# Swapping side chains on a minibinder for an anti-sigma factor antagonist

The target is an anti-sigma factor antagonist from Adhaeribacter, or possibly one domain of it.

Target sequence: MKILTRKNGESYIIKLCGELDASTAEPVEKVLDEIVLTEPAQIQIDCKELKYISSRGLGVFISRFQEIKDKQIDFYLFNMSEPILYVFRVLGLEELMDLRAENTVKT

Starting binder sequence: SEEEEMQRNLKTLKQIPKYLEKLPPELVAEFLRLFANGTDEEFEKFLKENGLDDPEELRNFMEYRGRLKAAIAKKRAANQ

Folding the sequences together gives this model.
């Protein structure tokens, strides 16, 4: 798992590369928690290189959703492949989070 | 209230990953399949057979799935 962070003005982009599971979740949590503490205007999760997410990996985002919402941080995941999107959608996470599929530019 | 429903949904959503972590991968896949496409009876049976012994947690899972399916159906009707 590689975690690449960029600050772009008032927003952060966190790119997740590889597999998000029980062995990799804690480093992702630390990075996300550090950024959330700064209360940015926006956090974007780039899933273009995200190959797999386990239930523990989903917990990274589920457990922090209320805090992100309370701090009024605009939060979304993008470049999500269909397999990754399916896992989030099945459990109804699209009701909580802004989930954007890979190459979903609308005309 | 919408706030109370949100908090119930979040409680259940925090419970689901913890439950799934206890299951082997083939049962996680079956959970997701039944959650998405199973009947209430099939999903409830799966949970009871696969270690969900707490009646309150079972009710939380069943009620969350029911609320989610109702919300999806309502959105589809509004988009028609």
């Amino acid at each position: 798992m590689k975690i690449l962070t960029r600050k772009n003005g008032e927003s952060y982009i966190i790119k997740l590369c590889g597999e998000l599971d029980a062995s990799t979740a804690e480093p992702v949590e630390k990075v996300l928690d550090e950024i959330v503490l700064t209360e940015p205007a926006q956090i974007q999760i780039d899933c273009k290189e995200l190959k797999y997410i386990s239930s523990r990996g989903l917990g990274v985002f589920i457990s922090r959703f209320q805090e992100i919402k309370d701090k009024q941080i605009d939060f979304y995941l993008f470049n999500m492949s269909e397999p990754i999107l399916y896992v989030f959608r099945v459990l109804g996470l699209e009701e909580l989070m802004d989930l954007r599929a890979e190459n979903t530019v609308k005309t | 209230s919408e706030e109370e429903e949100m908090q119930r949904n979040l409680k259940t959503l925090k419970q689901i990953p913890k439950y799934l972590e206890k299951l082997p991968p083939e049962l996680v896949a079956e959970f997701l399949r039944l959650f998405a496409n199973g009947t209430d009876e099939e999903f409830e049976k799966f949970l009871k057979e696969n270690g969900l012994d707490d009646p309150e947690e079972l009710r939380n899972f069943m009620e969350y799935r029911g609320r989610l399916k109702a919300a999806i159906a309502k959105k589809r009707a509004a988009n028609q």

Every structure and effect on binding here is a computed prediction, presumably a reasonable guess, and none has been measured.

## 1. F35Y

How does F35Y alter the way the binder recognises the target?

Prediction: Recognition worsens sharply. In the starting design, F35 on the binder's second helix packs against the target's V90 and L91. With tyrosine, the binder cannot be placed reliably. The only addition is a hydroxyl, which may lack room or a hydrogen-bond partner among these nonpolar side chains.

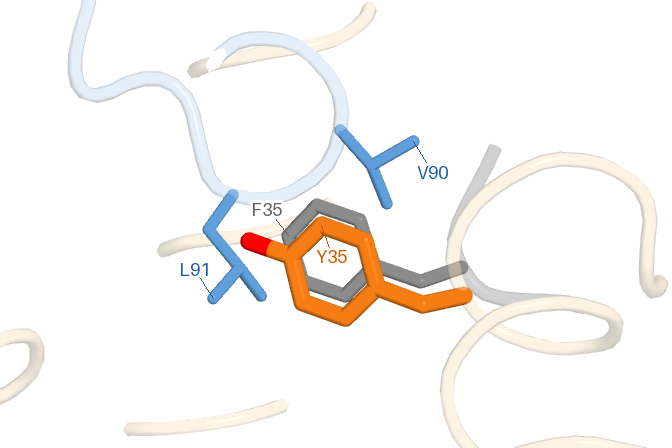
F35Y beside target V90 and L91, with the old side chain gray, the new one orange and target residues blue. These views use one predicted model apiece and draw its polar contacts as dashes; the description keeps to bonds found in a majority of the models.

## 2. L13N and A36V

Would L13N with A36V make the binder better?

Prediction: Probably not; it looks far worse. L13, on the binder's first helix, rests against target L93 and L96, while A36 on the second touches target V90. The variant has no dependable pose. Polar asparagine seems a poor partner for two leucines, but either swap could be responsible.

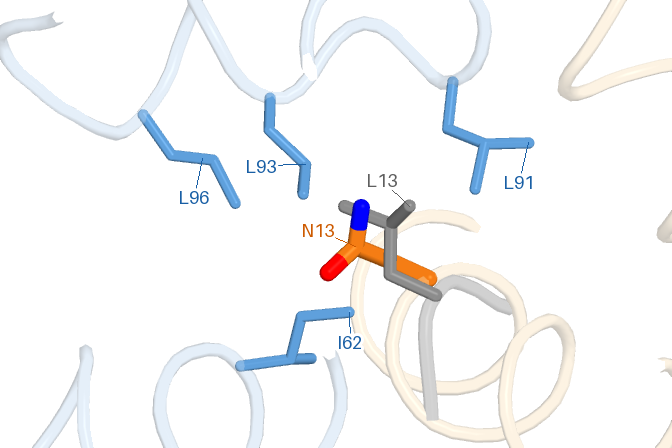
L13N, overlaid on the earlier design's pose, with target I62, L91, L93 and L96.

## 3. L20Y

Up, down or flat: how does L20Y affect binding?

Prediction: Down, by a lot. L20 on the binder's first helix lies against target S55, and with tyrosine the docking becomes uncertain. A serine neighbour might seem to invite a hydroxyl, but the long, rigid ring may not fit where leucine does.

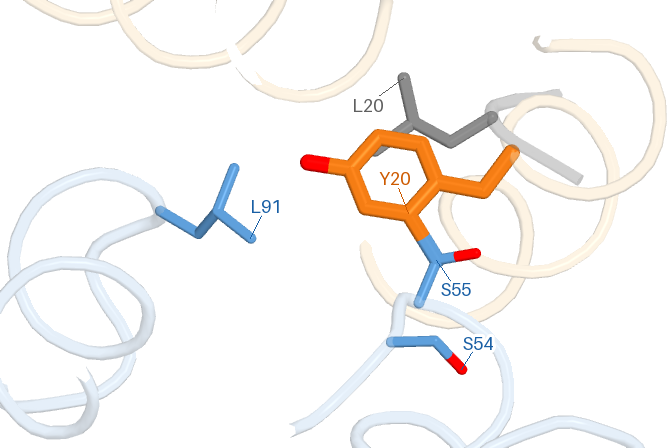
L20Y near target S54, S55 and L91.

## 4. E21W and L32F

What do E21W and L32F together do to recognition?

Prediction: Recognition is much poorer. The binder's E21, on the first helix, only grazes target S55 and R56, whereas L32 on the second packs against target V90 and L91. No trustworthy pose emerges after the swaps. Both add bulk, and tryptophan also removes a negative charge near an arginine, so the cause is ambiguous.

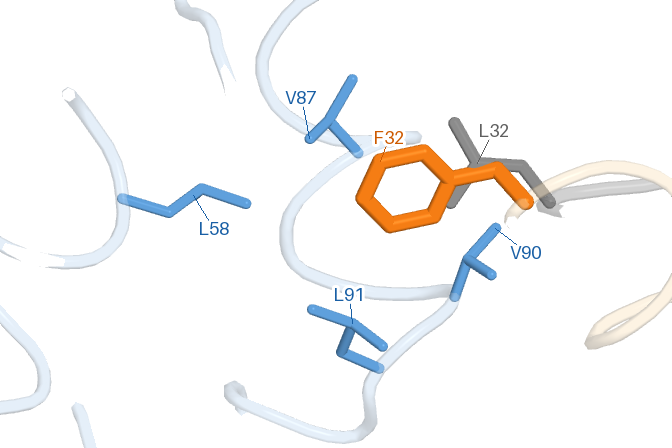
L32F among target L58, V87, V90 and L91.

## 5. A36V

Would A36V alone improve the binder?

Prediction: Probably not; it looks much worse. Valine touches target V90 just as alanine does, while the binder's Y64 stops packing on target L91. These contacts do not clearly explain so large a drop. Valine branches close to the backbone, which may be awkward in this helix. This swap could account for variant 2, leaving the effect of L13N unknown.

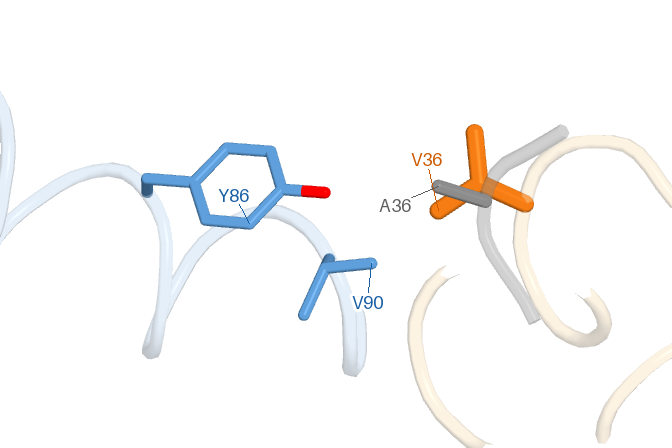
A36V next to target Y86 and V90.

## 6. L32F

Does L32F by itself send binding up, down or leave it flat?

Prediction: Down. Phenylalanine keeps leucine's contacts with target V90 and L91 and also reaches V87. Touching more of the target need not mean fitting it better, and the ring may crowd this patch. The decline is milder than in variant 4, suggesting that E21W adds a cost there.

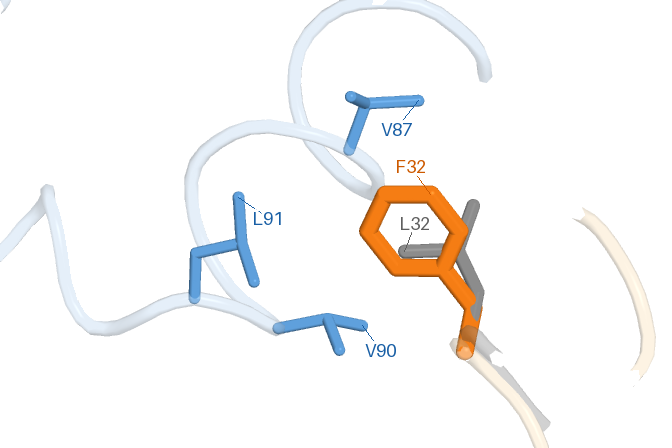
L32F against target V87, V90 and L91.

## 7. L10T

How does L10T change recognition of the target?

Prediction: Recognition falls steeply. L10 on the binder's first helix nestles against target F65, Q66 and L96. With threonine, the binder finds no convincing position. Shorter, more polar and less suited to a helix, threonine probably cannot fill the space as leucine does.

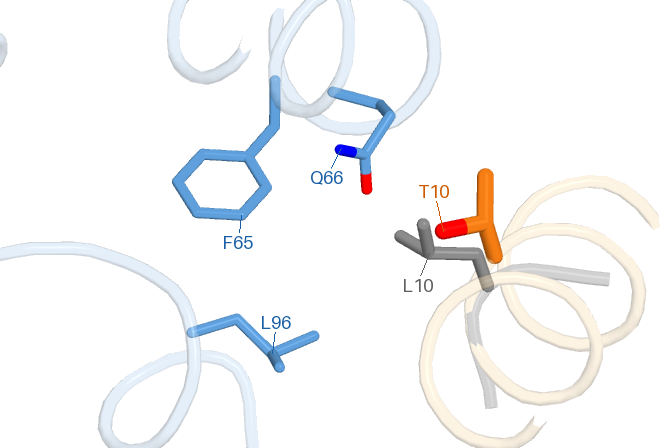
L10T facing target F65, Q66 and L96.

## 8. L10R and F35L

Would pairing L10R with F35L give a better binder?

Prediction: Probably not; it looks far worse. The binder's L10 contacts target F65, Q66 and L96, and its F35 covers target V90 and L91. Once both change, the arrangement of the complex is unclear. Arginine brings charge to one largely oily patch and leucine offers less surface to the other; either could hurt.

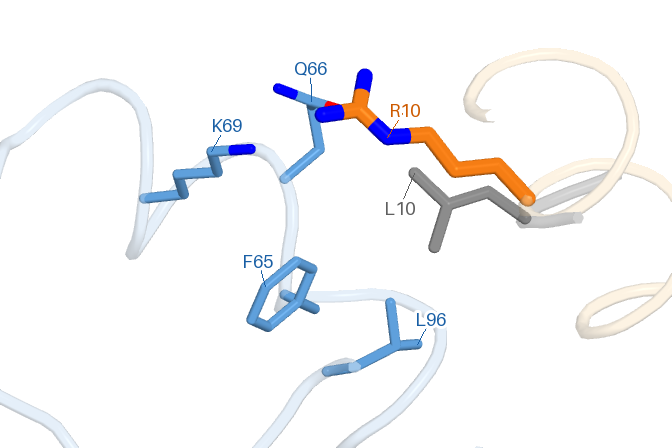
L10R, superimposed on the earlier design's pose, with target F65, Q66, K69 and L96.

## 9. M6H and L20K

Up, down or flat: where do M6H and L20K take binding?

Prediction: Far down. On the binder's first helix, M6 leans on target L96 and L20 on target S55. The variant cannot be docked with confidence. Both swaps trade a hydrophobic side chain for a polar or charged one, which plausibly weakens packing, though their effects cannot be separated.

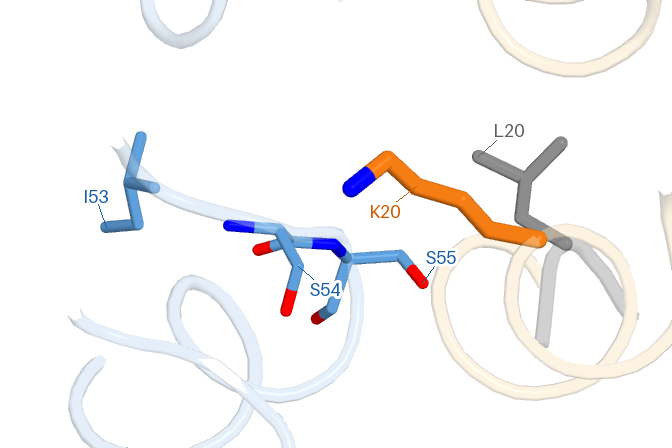
L20K, laid onto the earlier design's pose, near target I53, S54 and S55.

## 10. A36K and K74R

How do A36K and K74R alter recognition?

Prediction: Recognition improves, and this variant becomes the running best, carrying both swaps forward. The binder's K36 touches target V90, as alanine does. Position 74, on its fourth helix, makes no steady target contact as either lysine or arginine. Elsewhere, the backbone of binder P17 gains a hydrogen bond to target S55, and binder Y64 loses its packing on target L91.

Unlike valine, lysine is unbranched and suits a helix, so it may lay its hydrocarbon stem on V90 with its charge in water. Still, neither swap is tested alone. The same Y64 contact disappears in variant 5, so its loss evidently does not decide the outcome.

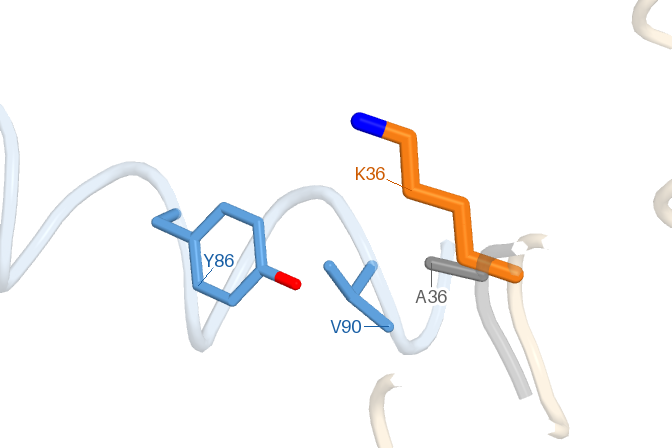
A36K alongside target Y86 and V90.

## 11. L13T and L32E

Would L13T with L32E improve on the running best?

Prediction: Probably not; it looks much worse. Binder L13 packs on target L93 and L96, and binder L32 on target V90 and L91. Their replacements leave no reliable pose. Threonine shortens one hydrophobic contact, while glutamate risks burying a charge at the other. Either or both may be at fault.

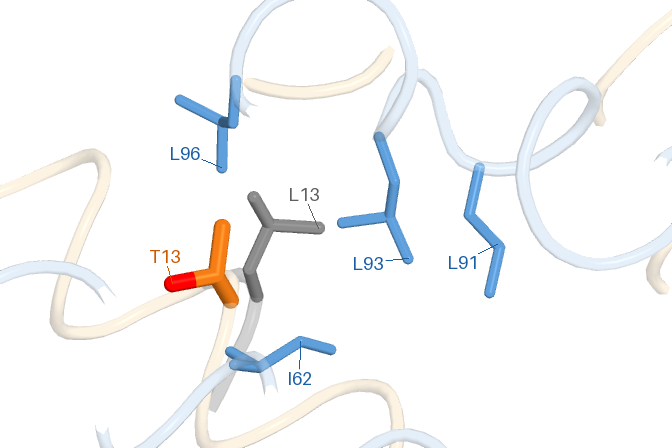
L13T, placed on the earlier design's pose, with target I62, L91, L93 and L96.

## 12. F35L

Is binding up, down or flat with F35L alone?

Prediction: Sharply down. With leucine in place of the ring that covers target V90 and L91, the binder's placement becomes doubtful. Leucine is hydrophobic too, so oiliness alone seems insufficient. Taken with F35Y, this suggests a site that needs phenylalanine's size and shape without a polar tip.

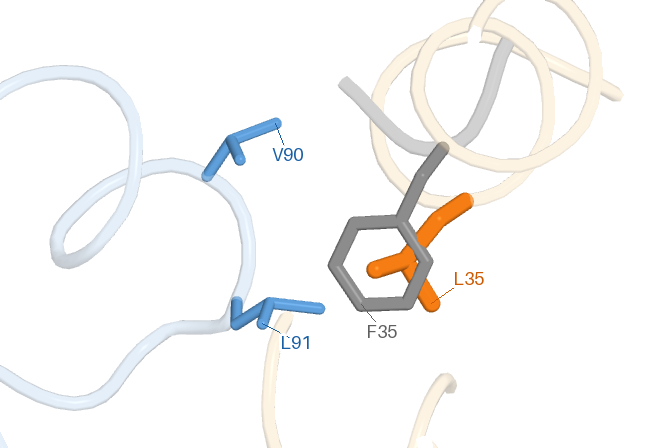
F35L opposite target V90 and L91.

## 13. L10F and Y64N

What happens to recognition with L10F and Y64N?

Prediction: Recognition worsens greatly. In the running best, L10 packs on target F65 and Q66, and Y64 on the binder's fourth helix hydrogen-bonds to the backbone of target L91. The variant settles into no clear pose. Phenylalanine may be too bulky, or asparagine too short to make that bond.

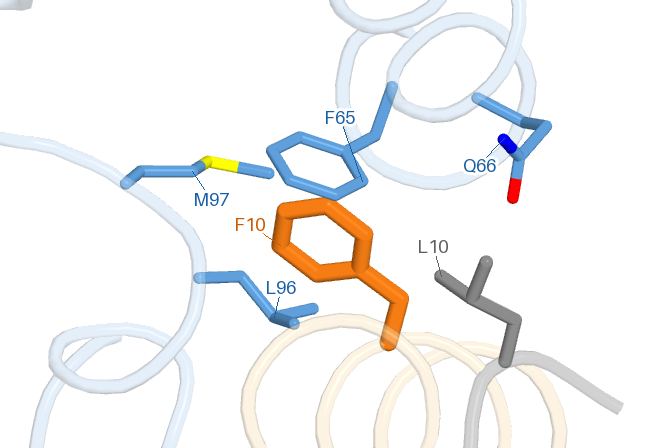
L10F, overlaid on the earlier design's pose, with target F65, Q66, L96 and M97.

## 14. K75R

Would K75R make the binder better?

Prediction: Probably not; it looks about the same. K75 on the binder's fourth helix forms a salt bridge with target E95, and arginine preserves it. Both side chains are long and positive, which may be all this site asks. The running best keeps its lysine.

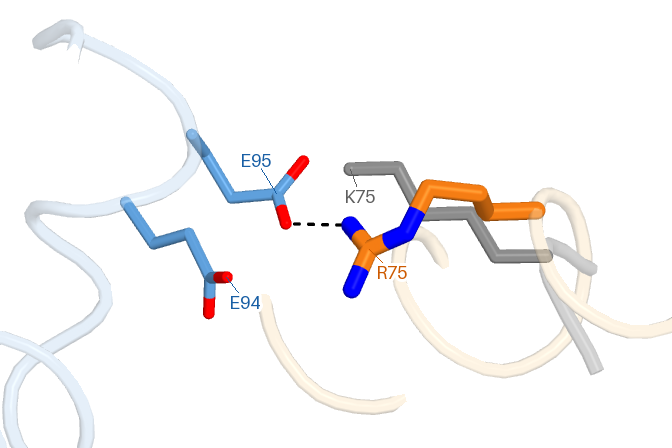
K75R near target E94 and E95.

## 15. Q7R and F35Y

Up, down or flat: what follows from Q7R with F35Y?

Prediction: A long way down. Q7 on the binder's first helix hydrogen-bonds to target Q66, and binder F35 packs on target V90 and L91. No credible pose remains after the swaps. F35Y alone causes a similar fall in the starting design, so its hydroxyl may again be enough, and we learn little about Q7R.

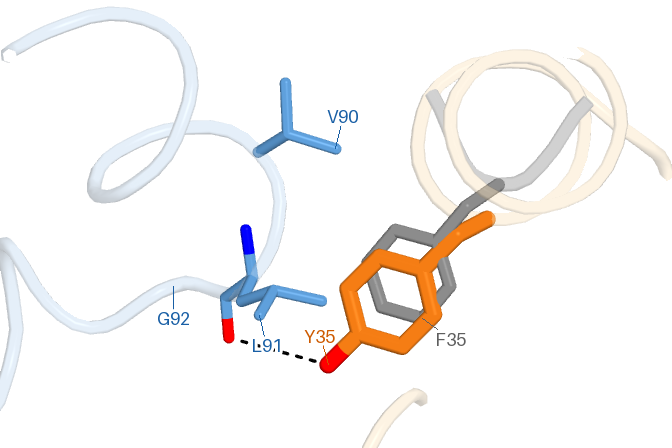
F35Y with target V90, L91 and G92.

## 16. L10Y and L20R

How do L10Y and L20R affect recognition?

Prediction: Recognition deteriorates badly. Binder L10 sits against target F65 and Q66, and binder L20 against target S55. With the larger, more polar replacements, the docking is unresolved. Neither swap is isolated, but the result agrees with the earlier variants in suggesting that leucine fits these positions well.

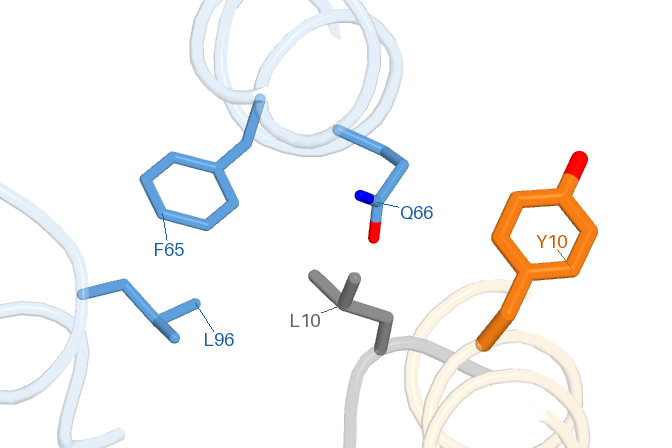
L10Y, superimposed on the earlier design's pose, with target F65, Q66 and L96.

## 17. Y64H

Would Y64H give a better binder?

Prediction: Probably not; it looks far worse. The binder's Y64 hydrogen-bonds to the backbone of target L91, and with histidine the complex has no well-defined arrangement. Histidine can donate a hydrogen bond, but its reach is shorter. A backbone partner has little freedom to move closer, so length probably matters here.

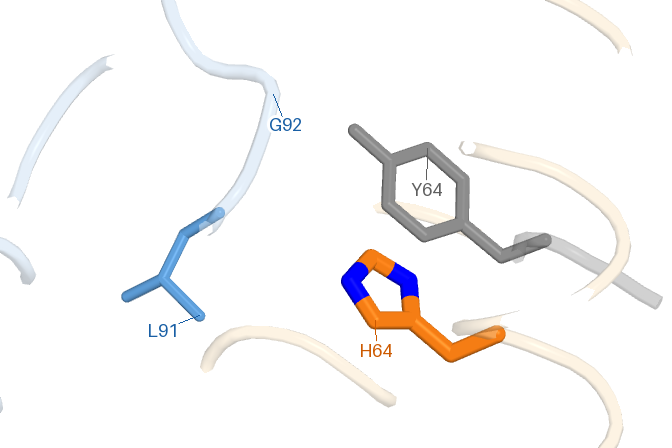
Y64H by target L91 and G92.

## 18. F31L

Does F31L move binding up, down or not at all?

Prediction: Steeply down. F31 on the binder's second helix merely brushes target L91, yet leucine leaves the pose uncertain. So light a contact does not explain the result. The ring may instead support the binder's own core and hold neighbouring side chains in place.

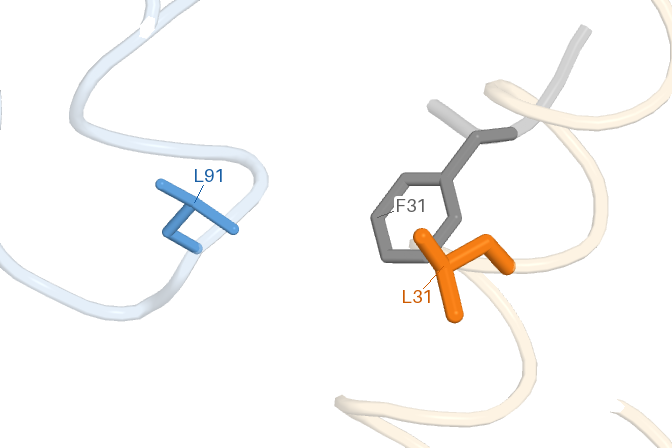
F31L near target L91.

## 19. P17V

How does P17V alter the way the binder recognises the target?

Prediction: Recognition improves greatly, and the swap joins the running best. P17, in the binder's first helix, packs on target S55 and hydrogen-bonds to it through the backbone. Valine packs on target G59 instead. The binder's K14 gains a contact with target S63, while its Q7 loses the hydrogen bond to target Q66 and its I16 stops packing on target L91.

Glycine has no side chain, so it leaves a hollow on the target's helix that valine could fill. Removing proline also restores a backbone NH and may let the binder's helix lie more regularly. Either effect could outweigh the lost contacts.

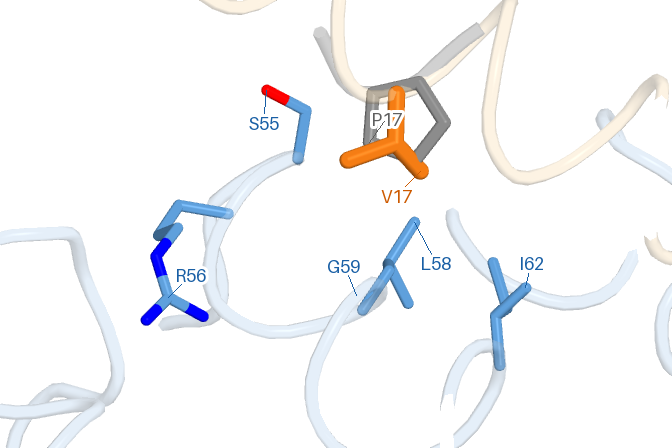
P17V with target S55, R56, L58, G59 and I62.

## What this target wants from a binder

The best design overall carries P17V, A36K and K74R. It is predicted to bind far better than the starting design, with a confidently modelled interface.

Final binder sequence: SEEEEMQRNLKTLKQIVKYLEKLPPELVAEFLRLFKNGTDEEFEKFLKENGLDDPEELRNFMEYRGRLKAAIARKRAANQ

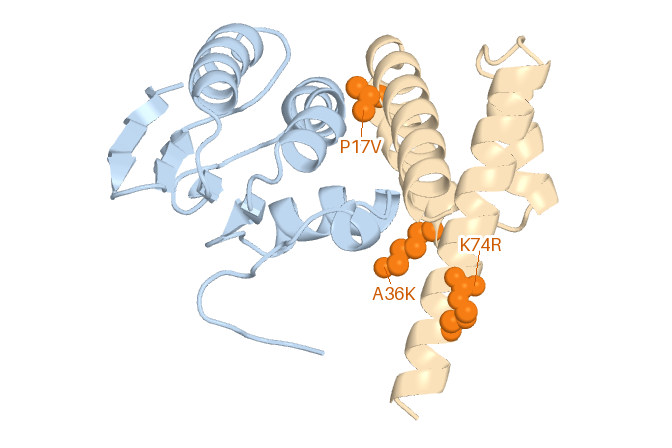
The whole final complex, with the target pale blue, the binder pale orange and side chains that differ from the start as orange spheres.

The predictions favor a mostly hydrophobic stripe along the binder's first helix. M6 and L10 meet target F65 and L96, L13 meets target I62 and L93, and L20 rests on target S55. Single swaps support leucine at 10 and 20, while the evidence at 6 and 13 comes only from pairs. Opposite target G59, compact valine is preferred to proline at 17.

On the second helix, they favor a close fit to target V90 and L91, with leucine at 32 and phenylalanine at 31 and 35. Lysine is accommodated at 36, though it shares any credit with K74R. On the fourth helix, tyrosine at 64 reaches the backbone of target L91, L68 rests on the target's loop residue G92, and either lysine or arginine at 75 pairs with target E95.

The predictions argue against polar groups in the hydrophobic patches, larger rings at 20 and 32, smaller side chains at 31, 35 and 64, and valine at 36. The binder's E3 also lies near the like-charged target D70, a possible repulsion that remains untested.